# A minibinder for a bacterial enoyl-CoA hydratase/isomerase

The target is a bacterial enoyl-CoA hydratase/isomerase, or possibly one domain of it. Its binding site combines loops and helices.

Target sequence: MDGLKTLAVTVDARGIATVALQRGDVLNAFDETMIAELTAAFTTLGSRDDVRAIVLRSDGRAFCAGADLQWMQRASANDAAANLRDAERFAAMMRAIRQCPKPTVARVQGHAFGGGVGLCAACDIVIASDHARFSVSEARFGILPAVIGPYLVEAVGQRQARRLALTATQLAAGEAVAIGLIHQAVPLDSLDEALDRTLAELGRNGPNALMEIKRFFDTIGEYPSSDERAAFTAQTISRVRATPEAKEGFAAFFAKRPPAWEAGAE

Starting binder, 79 residues: MKFSDEEIERVVEIIDDIAGVNDPDAAEILKALAKSPEKGEATARAISILLNPDEEDDWDVFMSVALLIRLIRQYKKKR

Backbone model:
């Protein structure tokens, strides 16, 4: 991922990809360039066999302030077709993050506003500083969180998503955990330790199994009857048990050795 | 709307703490912007918010910082 203007992307020896927002001097707000770069980063990293998990992070007092003020000002001057295309690109970025086949972890050191809350909600796991704050703040501009809305509903349920969007209230990290917007809040100086524990947990598990888990939970809600759901669950586990990865996992367990996907990952 | 040198320096410290810009010209540019017929009212309101923040509304603080950074950069481009 060379030549990036708004991100830094690295992959370490463990197969952990780090996508770091690099616009701290505008509070890591995303413009059309960062939207395109995030879309490409999650699409590319999600398809790489050497990538086991993806961390989204930034630095500074803001994790991500949402849409760039200059971009929003241009949008207010643009015609409707241009605004729709910008919104479609933003929606595509959200889909690329949420539908990434790899586990995604947001490391949230600071405040998230508007689309920045959306970035958090699109990740599978969110670990934050206990000083982080979250505001679905679009109504303060007279607009709404339409693009991030489905991800908010998925994370906190429709009633909480509605409350947050209507009030633009500032949500403290403890309440964010309590309602399911984030999964863990820790002191800032413990944030990397908490992140590393989560990454270690992901690394102990079969990488194909993790991709299957994401697909399974994305799909299970689409079955309207309990008979169809039961059939889908049985078919899924029967298929996954027969994979080479599952056979290796069972063989390693009964031999009391690490499975092959852990070798050299320590 | 007039702000003391100490108030302007305090605002610059807040901008630098939040966004890490560390522009050595920021204080003088903010003074000029506060006197601007076009930008002065918005600049003064943002400065006032940063000097007297609502402790339960970090959105105003962060957005005021973002606005001031944008105005400073626009000012520097015109020069």
């Amino acid at each position: 991922m060379d030549g990036l203007k708004t991100l830094a992307v690295t992959v370490d020896a463990r197969g952990i990809a780090t996508v770091a927002l690099q616009r701290g001097d505008v509070l890591n707000a995303f413009d059309e360039t960062m939207i395109a770069e995030l879309t490409a980063a999650f699409t590319t990293l999600g398809s790489r066999d050497d990538v086991r998990a993806i961390v989204l992070r930034s630095d500074g007092r803001a994790f991500c302030a949402g849409a760039d003020l200059q971009w929003m000002q241009r949008a207010s001057a643009n015609d409707a077709a241009a605004n729709l295309r910008d919104a479609e690109r933003f929606a595509a970025m959200m889909r690329a993050i949420r539908q990434c086949p790899k586990p995604t972890v947001a490391r949230v050191q600071g405040h998230a506003f508007g689309g920045g809350v959306g970035l958090c909600a699109a990740c599978d796991i969110v670990i934050a500083s206990d000083h982080a704050r979250f505001s679905v703040s679009e109504a303060r501009f007279g607009i709404l969180p339409a693009v991030i809305g489905p991800y908010l509903v998925e994370a906190v349920g429709q009633r909480q998503a509605r409350r947050l969007a209507l009030t633009a209230t500032q949500l403290a990290a403890g309440e964010a955990v309590a309602i399911g917007l984030i999964h863990q809040a820790v002191p800032l100086d413990s944030l990397d330790e908490a992140l590393d524990r989560t990454l270690a947990e992901l690394g102990r598990n079969g990488p194909n199994a993790l991709m299957e888990i994401k697909r399974f939970f994305d799909t299970i809600g689409e079955y309207p009857s309990s008979d169809e759901r039961a059939a889908f669950t049985a078919q899924t586990i029967s298929r996954v048990r027969a994979t080479p990865e599952a056979k290796e996992g069972f063989a390693a367990f009964f031999a009391k050795r690490p499975p092959a996907w852990e070798a050299g990952a320590e | 709307m007039k702000f003391s040198d100490e108030e302007i320096e305090r605002v610059v410290e807040i901008i630098d703490d939040i966004a890490g810009v560390n522009d050595p010209d920021a204080a003088e540019i903010l003074k000029a912007l506060a006197k601007s017929p076009e930008k002065g009212e918005a600049t003064a309101r943002a400065i006032s918010i940063l000097l007297n923040p609502d402790e339960e509304d970090d959105w105003d603080v962060f957005m005021s910082v973002a606005l001031l950074i944008r105005l400073i950069r626009q000012y520097k481009k015109k020069r």

All structures here are models, and every effect on binding is a computed estimate untested by experiment. Changes always refer to the binder. Each design is built on and compared with the reference, the best design so far, initially the starting binder.

## Helix 4 and its neighbors

Problem: Does p.Asp58Leu + p.Ala66Leu weaken or strengthen the binder's grip?

Solution: It strengthens the predicted grip, and this design becomes the reference. Both positions lie in helix 4. Leu58 gives up aspartate's side-chain hydrogen bonds to target His111 and Gln170, but still packs against both and adds Arg133. Ala66 hardly reaches the target, whereas Leu66 rests on its Val26 and Leu27. Extra nonpolar contact plausibly helps, though neither change is tested alone.

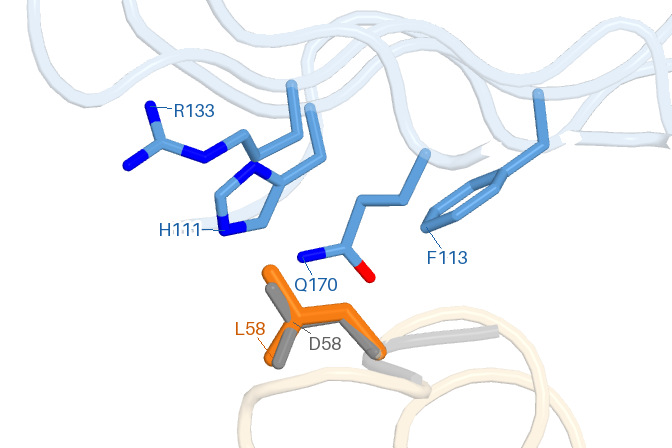
p.Asp58Leu beside target His111, Phe113, Arg133 and Gln170, with the old side chain gray, the new one orange and target residues blue. These views use one predicted model apiece and draw its polar contacts as dashes; the discussion ignores those that don't recur across predictions.

Problem: Is p.Ala19Ile + p.Leu58Gln a stronger binder than the reference, or a weaker one?

Solution: A weaker one, by prediction. In helix 1, position 19 shifts from target Asp25 to Leu27, and nearby binder Val21 also leaves Asp25. The polar Gln58 loses contact with target Arg133. Either loss could matter.

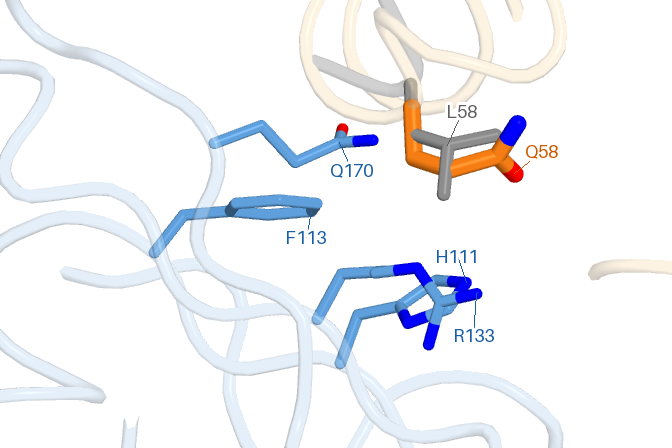
p.Leu58Gln beside target His111, Phe113, Arg133 and Gln170.

Problem: Does the binder attach better after p.Ile18Gln + p.Glu55Leu?

Solution: No, it is expected to attach far less well. In helix 1, Gln18 keeps isoleucine's contact with target Arg61 but loses Leu27. Loop residue 55 loses its backbone hydrogen bond to target Gln170, and binder Trp59 its bond to target Ser137. These small losses do not clearly explain so large a drop.

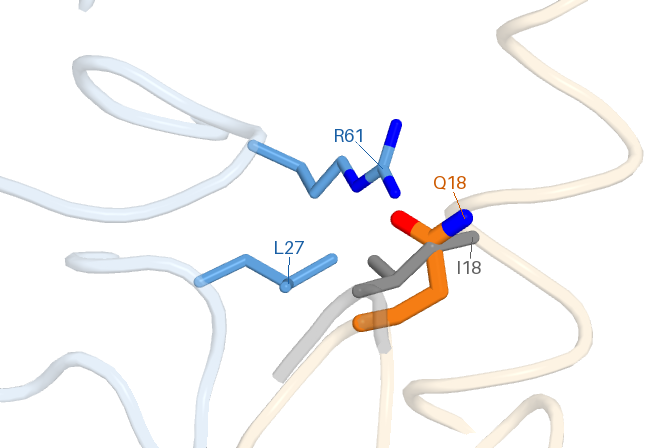
p.Ile18Gln beside target Leu27 and Arg61.

Problem: Can you explain what p.Asp57Glu + p.Leu58Asp does to binding?

Solution: It impairs modeled binding. Loop residue 57 keeps its salt bridge to target Arg140. Asp58 regains its side-chain hydrogen bonds but loses target Arg133 and the backbone bond to Gln170. Leucine's packing may be worth more than those polar bonds, although Glu57 could also contribute.

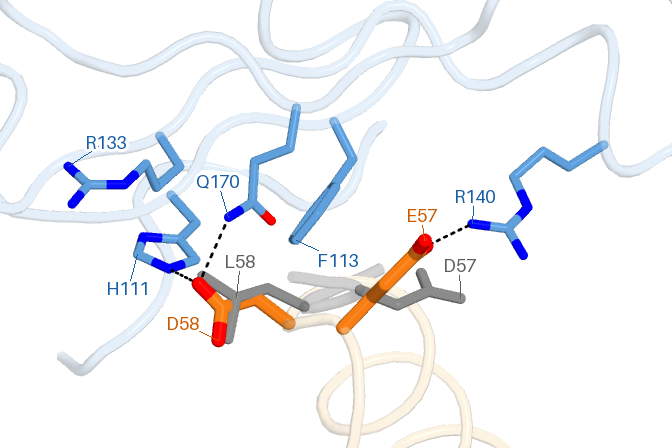
p.Leu58Asp + p.Asp57Glu beside target His111, Phe113, Arg133, Arg140 and Gln170.

Problem: How would you describe the impact of p.Leu58Lys + p.Trp59Ser?

Solution: Strongly negative in the prediction, with no reliable placement of the binder, so the new contacts are unknown. In the reference, helix 4's Trp59 lies against target Phe113, Ser137, Arg140 and Phe141. Serine is probably too small to replace it, and Lys58 may be repelled by target Arg133.

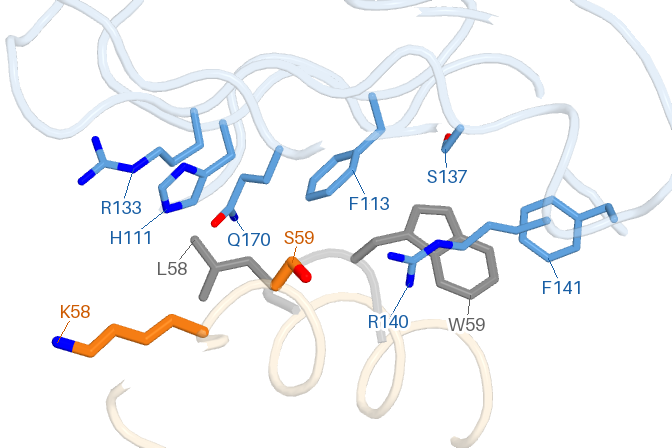
p.Trp59Ser + p.Leu58Lys with target His111, Phe113, Arg133, Ser137, Arg140, Phe141 and Gln170.

## The middle and far end of helix 4

Problem: What does p.Glu56Asp + p.Arg70Met do to binding?

Solution: It strengthens predicted binding, and both changes join the reference. Loop residue 56 only grazes target Gln170 either way. In helix 4, Met70 trades arginine's hydrogen bond to target Gln73 for packing against Leu69, while staying on the target's Gln70. Covering that leucine or shedding a charge may help, but the two changes are not separated.

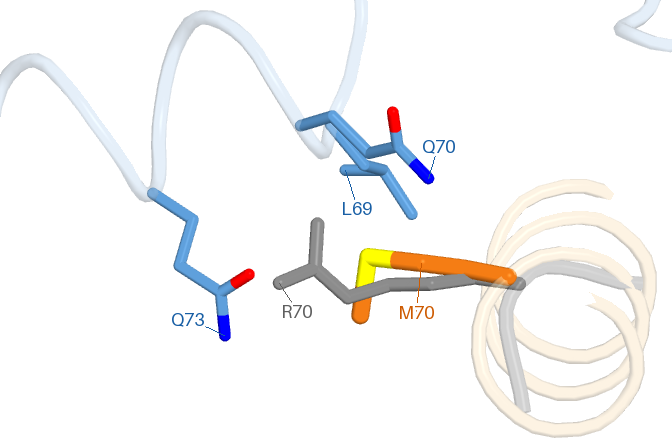
p.Arg70Met beside target Leu69, Gln70 and Gln73.

Problem: Does p.Asp57Tyr + p.Met70Glu weaken or strengthen the grip?

Solution: It weakens the computed grip. Tyr57 reduces the salt bridge with target Arg140 to a hydrogen bond. Glu70 hydrogen-bonds to target Gln70 but leaves Leu69. The lost charge pair and the new charge near a leucine are both plausible costs.

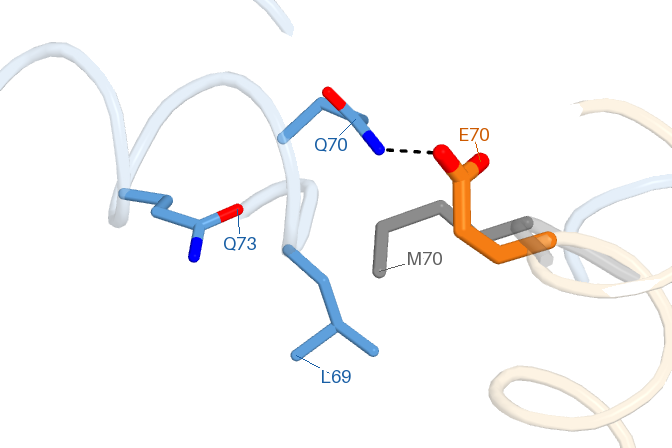
p.Met70Glu beside target Leu69, Gln70 and Gln73.

Problem: Is p.Phe62Leu + p.Leu66Trp a stronger binder or a weaker one?

Solution: A much weaker one, in the model. In helix 4, Leu62 keeps target His111 and Phe113 but loses phenylalanine's reach to Leu27, Arg61 and Ala62. Trp66 touches more of the target, adding Ala29, Ala65 and Asp68, yet binder Ile18 and Met70 lose their leucine partners. The large ring may crowd them away.

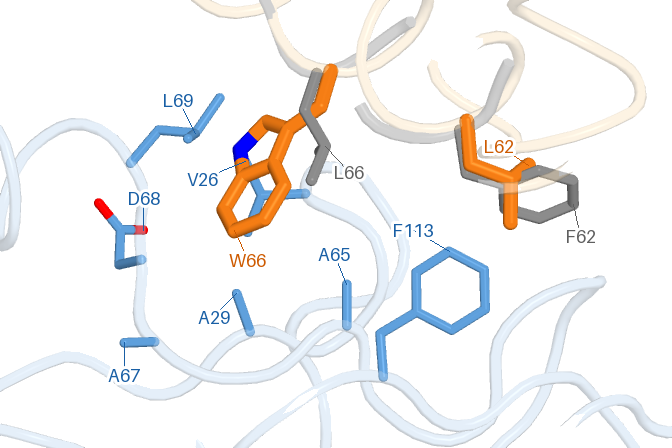
p.Leu66Trp + p.Phe62Leu beside target Val26, Ala29, Ala65, Ala67, Asp68, Leu69 and Phe113.

## Helix 1 alongside helix 4

Problem: Does the binder attach better after p.Ile18Leu + p.Met70Gln?

Solution: No, predicted attachment is about as before, and the reference stays. Position 18 moves from target Leu27 to Arg61. Binder Gln70 leaves target Leu69 but hydrogen-bonds to Gln73 and the backbone of the target's own Gln70. Neutral polar bonds may therefore substitute for methionine's packing.

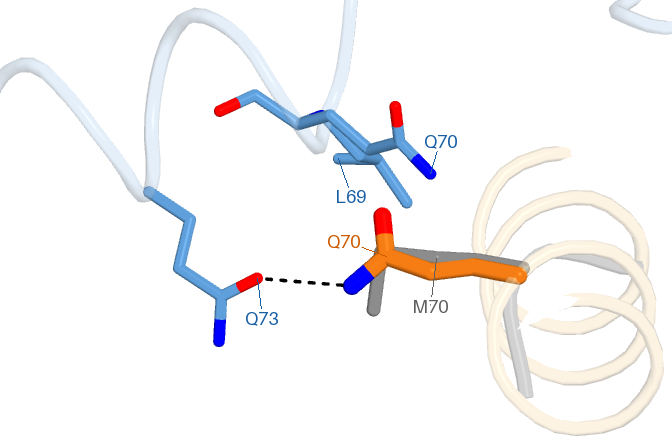
p.Met70Gln beside target Leu69, Gln70 and Gln73.

Problem: Can you explain how p.Ala19Asn + p.Ile69Val affects binding?

Solution: It leaves modeled binding essentially unchanged, and neither change is kept. Asn19 stays against target Asp25 and adds a hydrogen bond to its backbone, perhaps merely replacing a bond to water. Binder position 69, in helix 4, only brushes the target before and after.

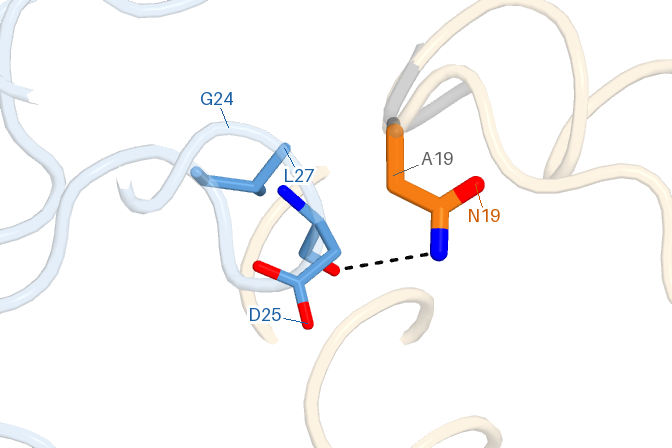
p.Ala19Asn beside target Gly24, Asp25 and Leu27.

Problem: How would you describe the impact of p.Ala19His + p.Phe62Thr?

Solution: Negative, according to the prediction. His19 scarcely meets target Asp25, and Thr62 retains only Phe113 of phenylalanine's partners. Binder Asp17 also loses its salt bridge to target Arg61. Threonine probably underfills its space, while histidine may unsettle helix 1.

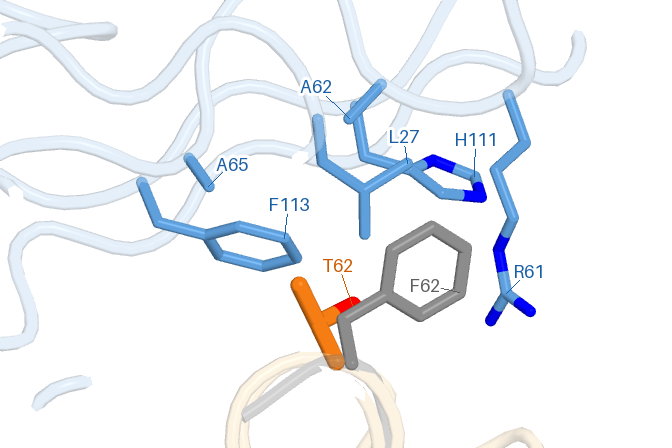
p.Phe62Thr beside target Leu27, Arg61, Ala62, Ala65, His111 and Phe113.

## Helix 4 and the preceding loop

Problem: What does p.Leu58Tyr + p.Leu66Arg do to binding?

Solution: It weakens predicted binding. Tyr58 keeps the backbone bond to target Gln170 but no longer packs against it. Arg66 hydrogen-bonds to the backbone of target Ala65 and Ala67 and loses Val26. A charge among nonpolar side chains may cost more than those bonds return.

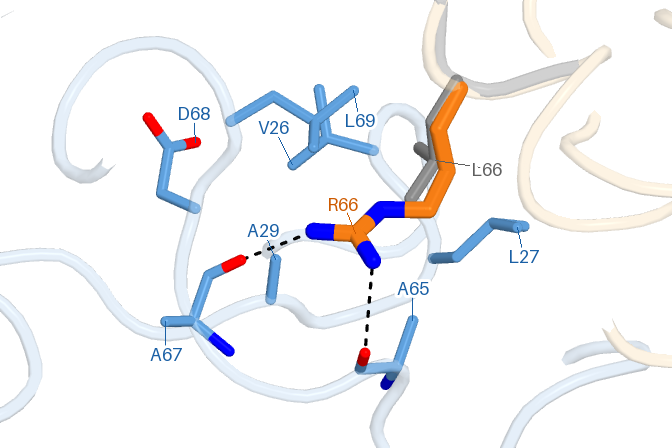
p.Leu66Arg beside target Val26, Leu27, Ala29, Ala65, Ala67, Asp68 and Leu69.

Problem: Does p.Asp56Phe + p.Trp59Phe weaken or strengthen the grip?

Solution: Neither; the computed grip is about the same, and the reference stays. Phe56 makes no lasting target contact. Phe59 packs against the same residues as tryptophan without the hydrogen bond to target Ser137, suggesting that the aromatic ring matters more than that bond.

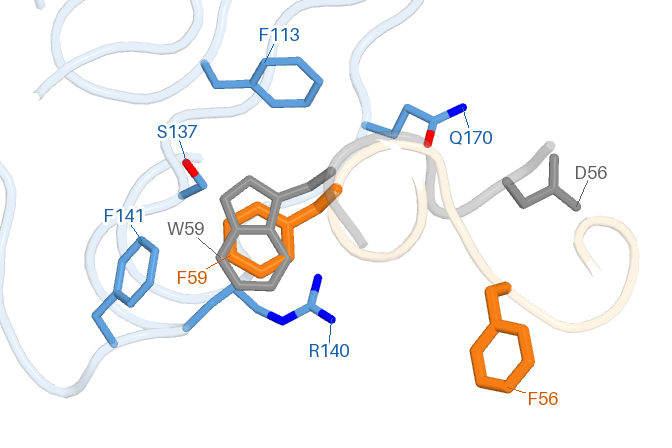
p.Trp59Phe + p.Asp56Phe beside target Phe113, Ser137, Arg140, Phe141 and Gln170.

Problem: Is p.Asp56Tyr + p.Phe62Leu a stronger binder or a weaker one?

Solution: Neither; it is predicted to bind equivalently and is not kept. Tyr56 has no settled target partner. Leu62 holds target Leu27 and Phe113, while binder Ile18 picks up target Arg61 and binder Leu58 picks up Phe113, possibly compensating. Since leucine is tolerated here, Trp66 is the likelier cause of that earlier pair's large drop.

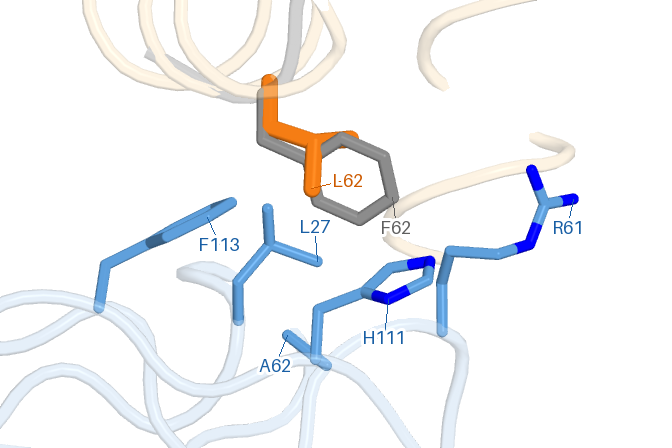
p.Phe62Leu beside target Leu27, Arg61, Ala62, His111 and Phe113.

## The whole interface

The best design carries p.Glu56Asp + p.Asp58Leu + p.Ala66Leu + p.Arg70Met. It is predicted to bind far better than the starting binder, with a confidently modeled interface.

Final sequence: MKFSDEEIERVVEIIDDIAGVNDPDAAEILKALAKSPEKGEATARAISILLNPDEDDLWDVFMSVLLLIMLIRQYKKKR

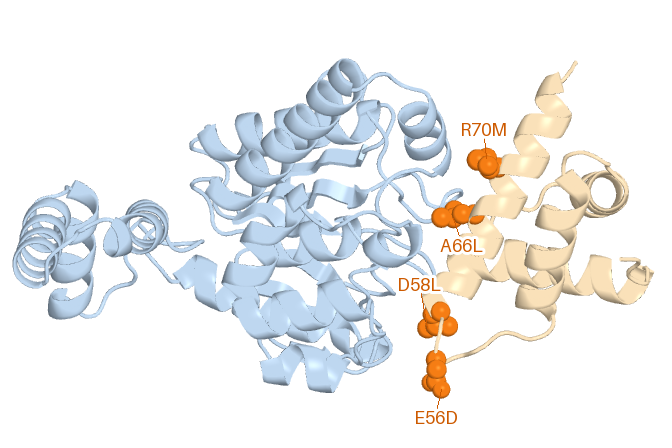
The final complex, with the target pale blue, the binder pale orange and side chains that differ from the start as orange spheres.

Although the changes come in pairs, the predictions favor a largely nonpolar face on helix 4. That means leucine at 58 against target His111, Arg133 and Gln170, and an aromatic ring at 59 against target Phe113 and Phe141. Position 62 suits phenylalanine or leucine, and 66 suits leucine against target Val26, Leu27 and Leu69. Position 70 accepts uncharged methionine or glutamine.

Around this face, the favored design keeps a nonpolar residue at 18 and a compact one at 19. Binder Asp17, Asp57 and Arg73 form salt bridges with target Arg61, Arg140 and Asp25, respectively, while position 56 appears permissive. The predictions discourage small polar residues at 59 or 62, polar or charged ones at 58, tryptophan or arginine at 66, and a charge at 70.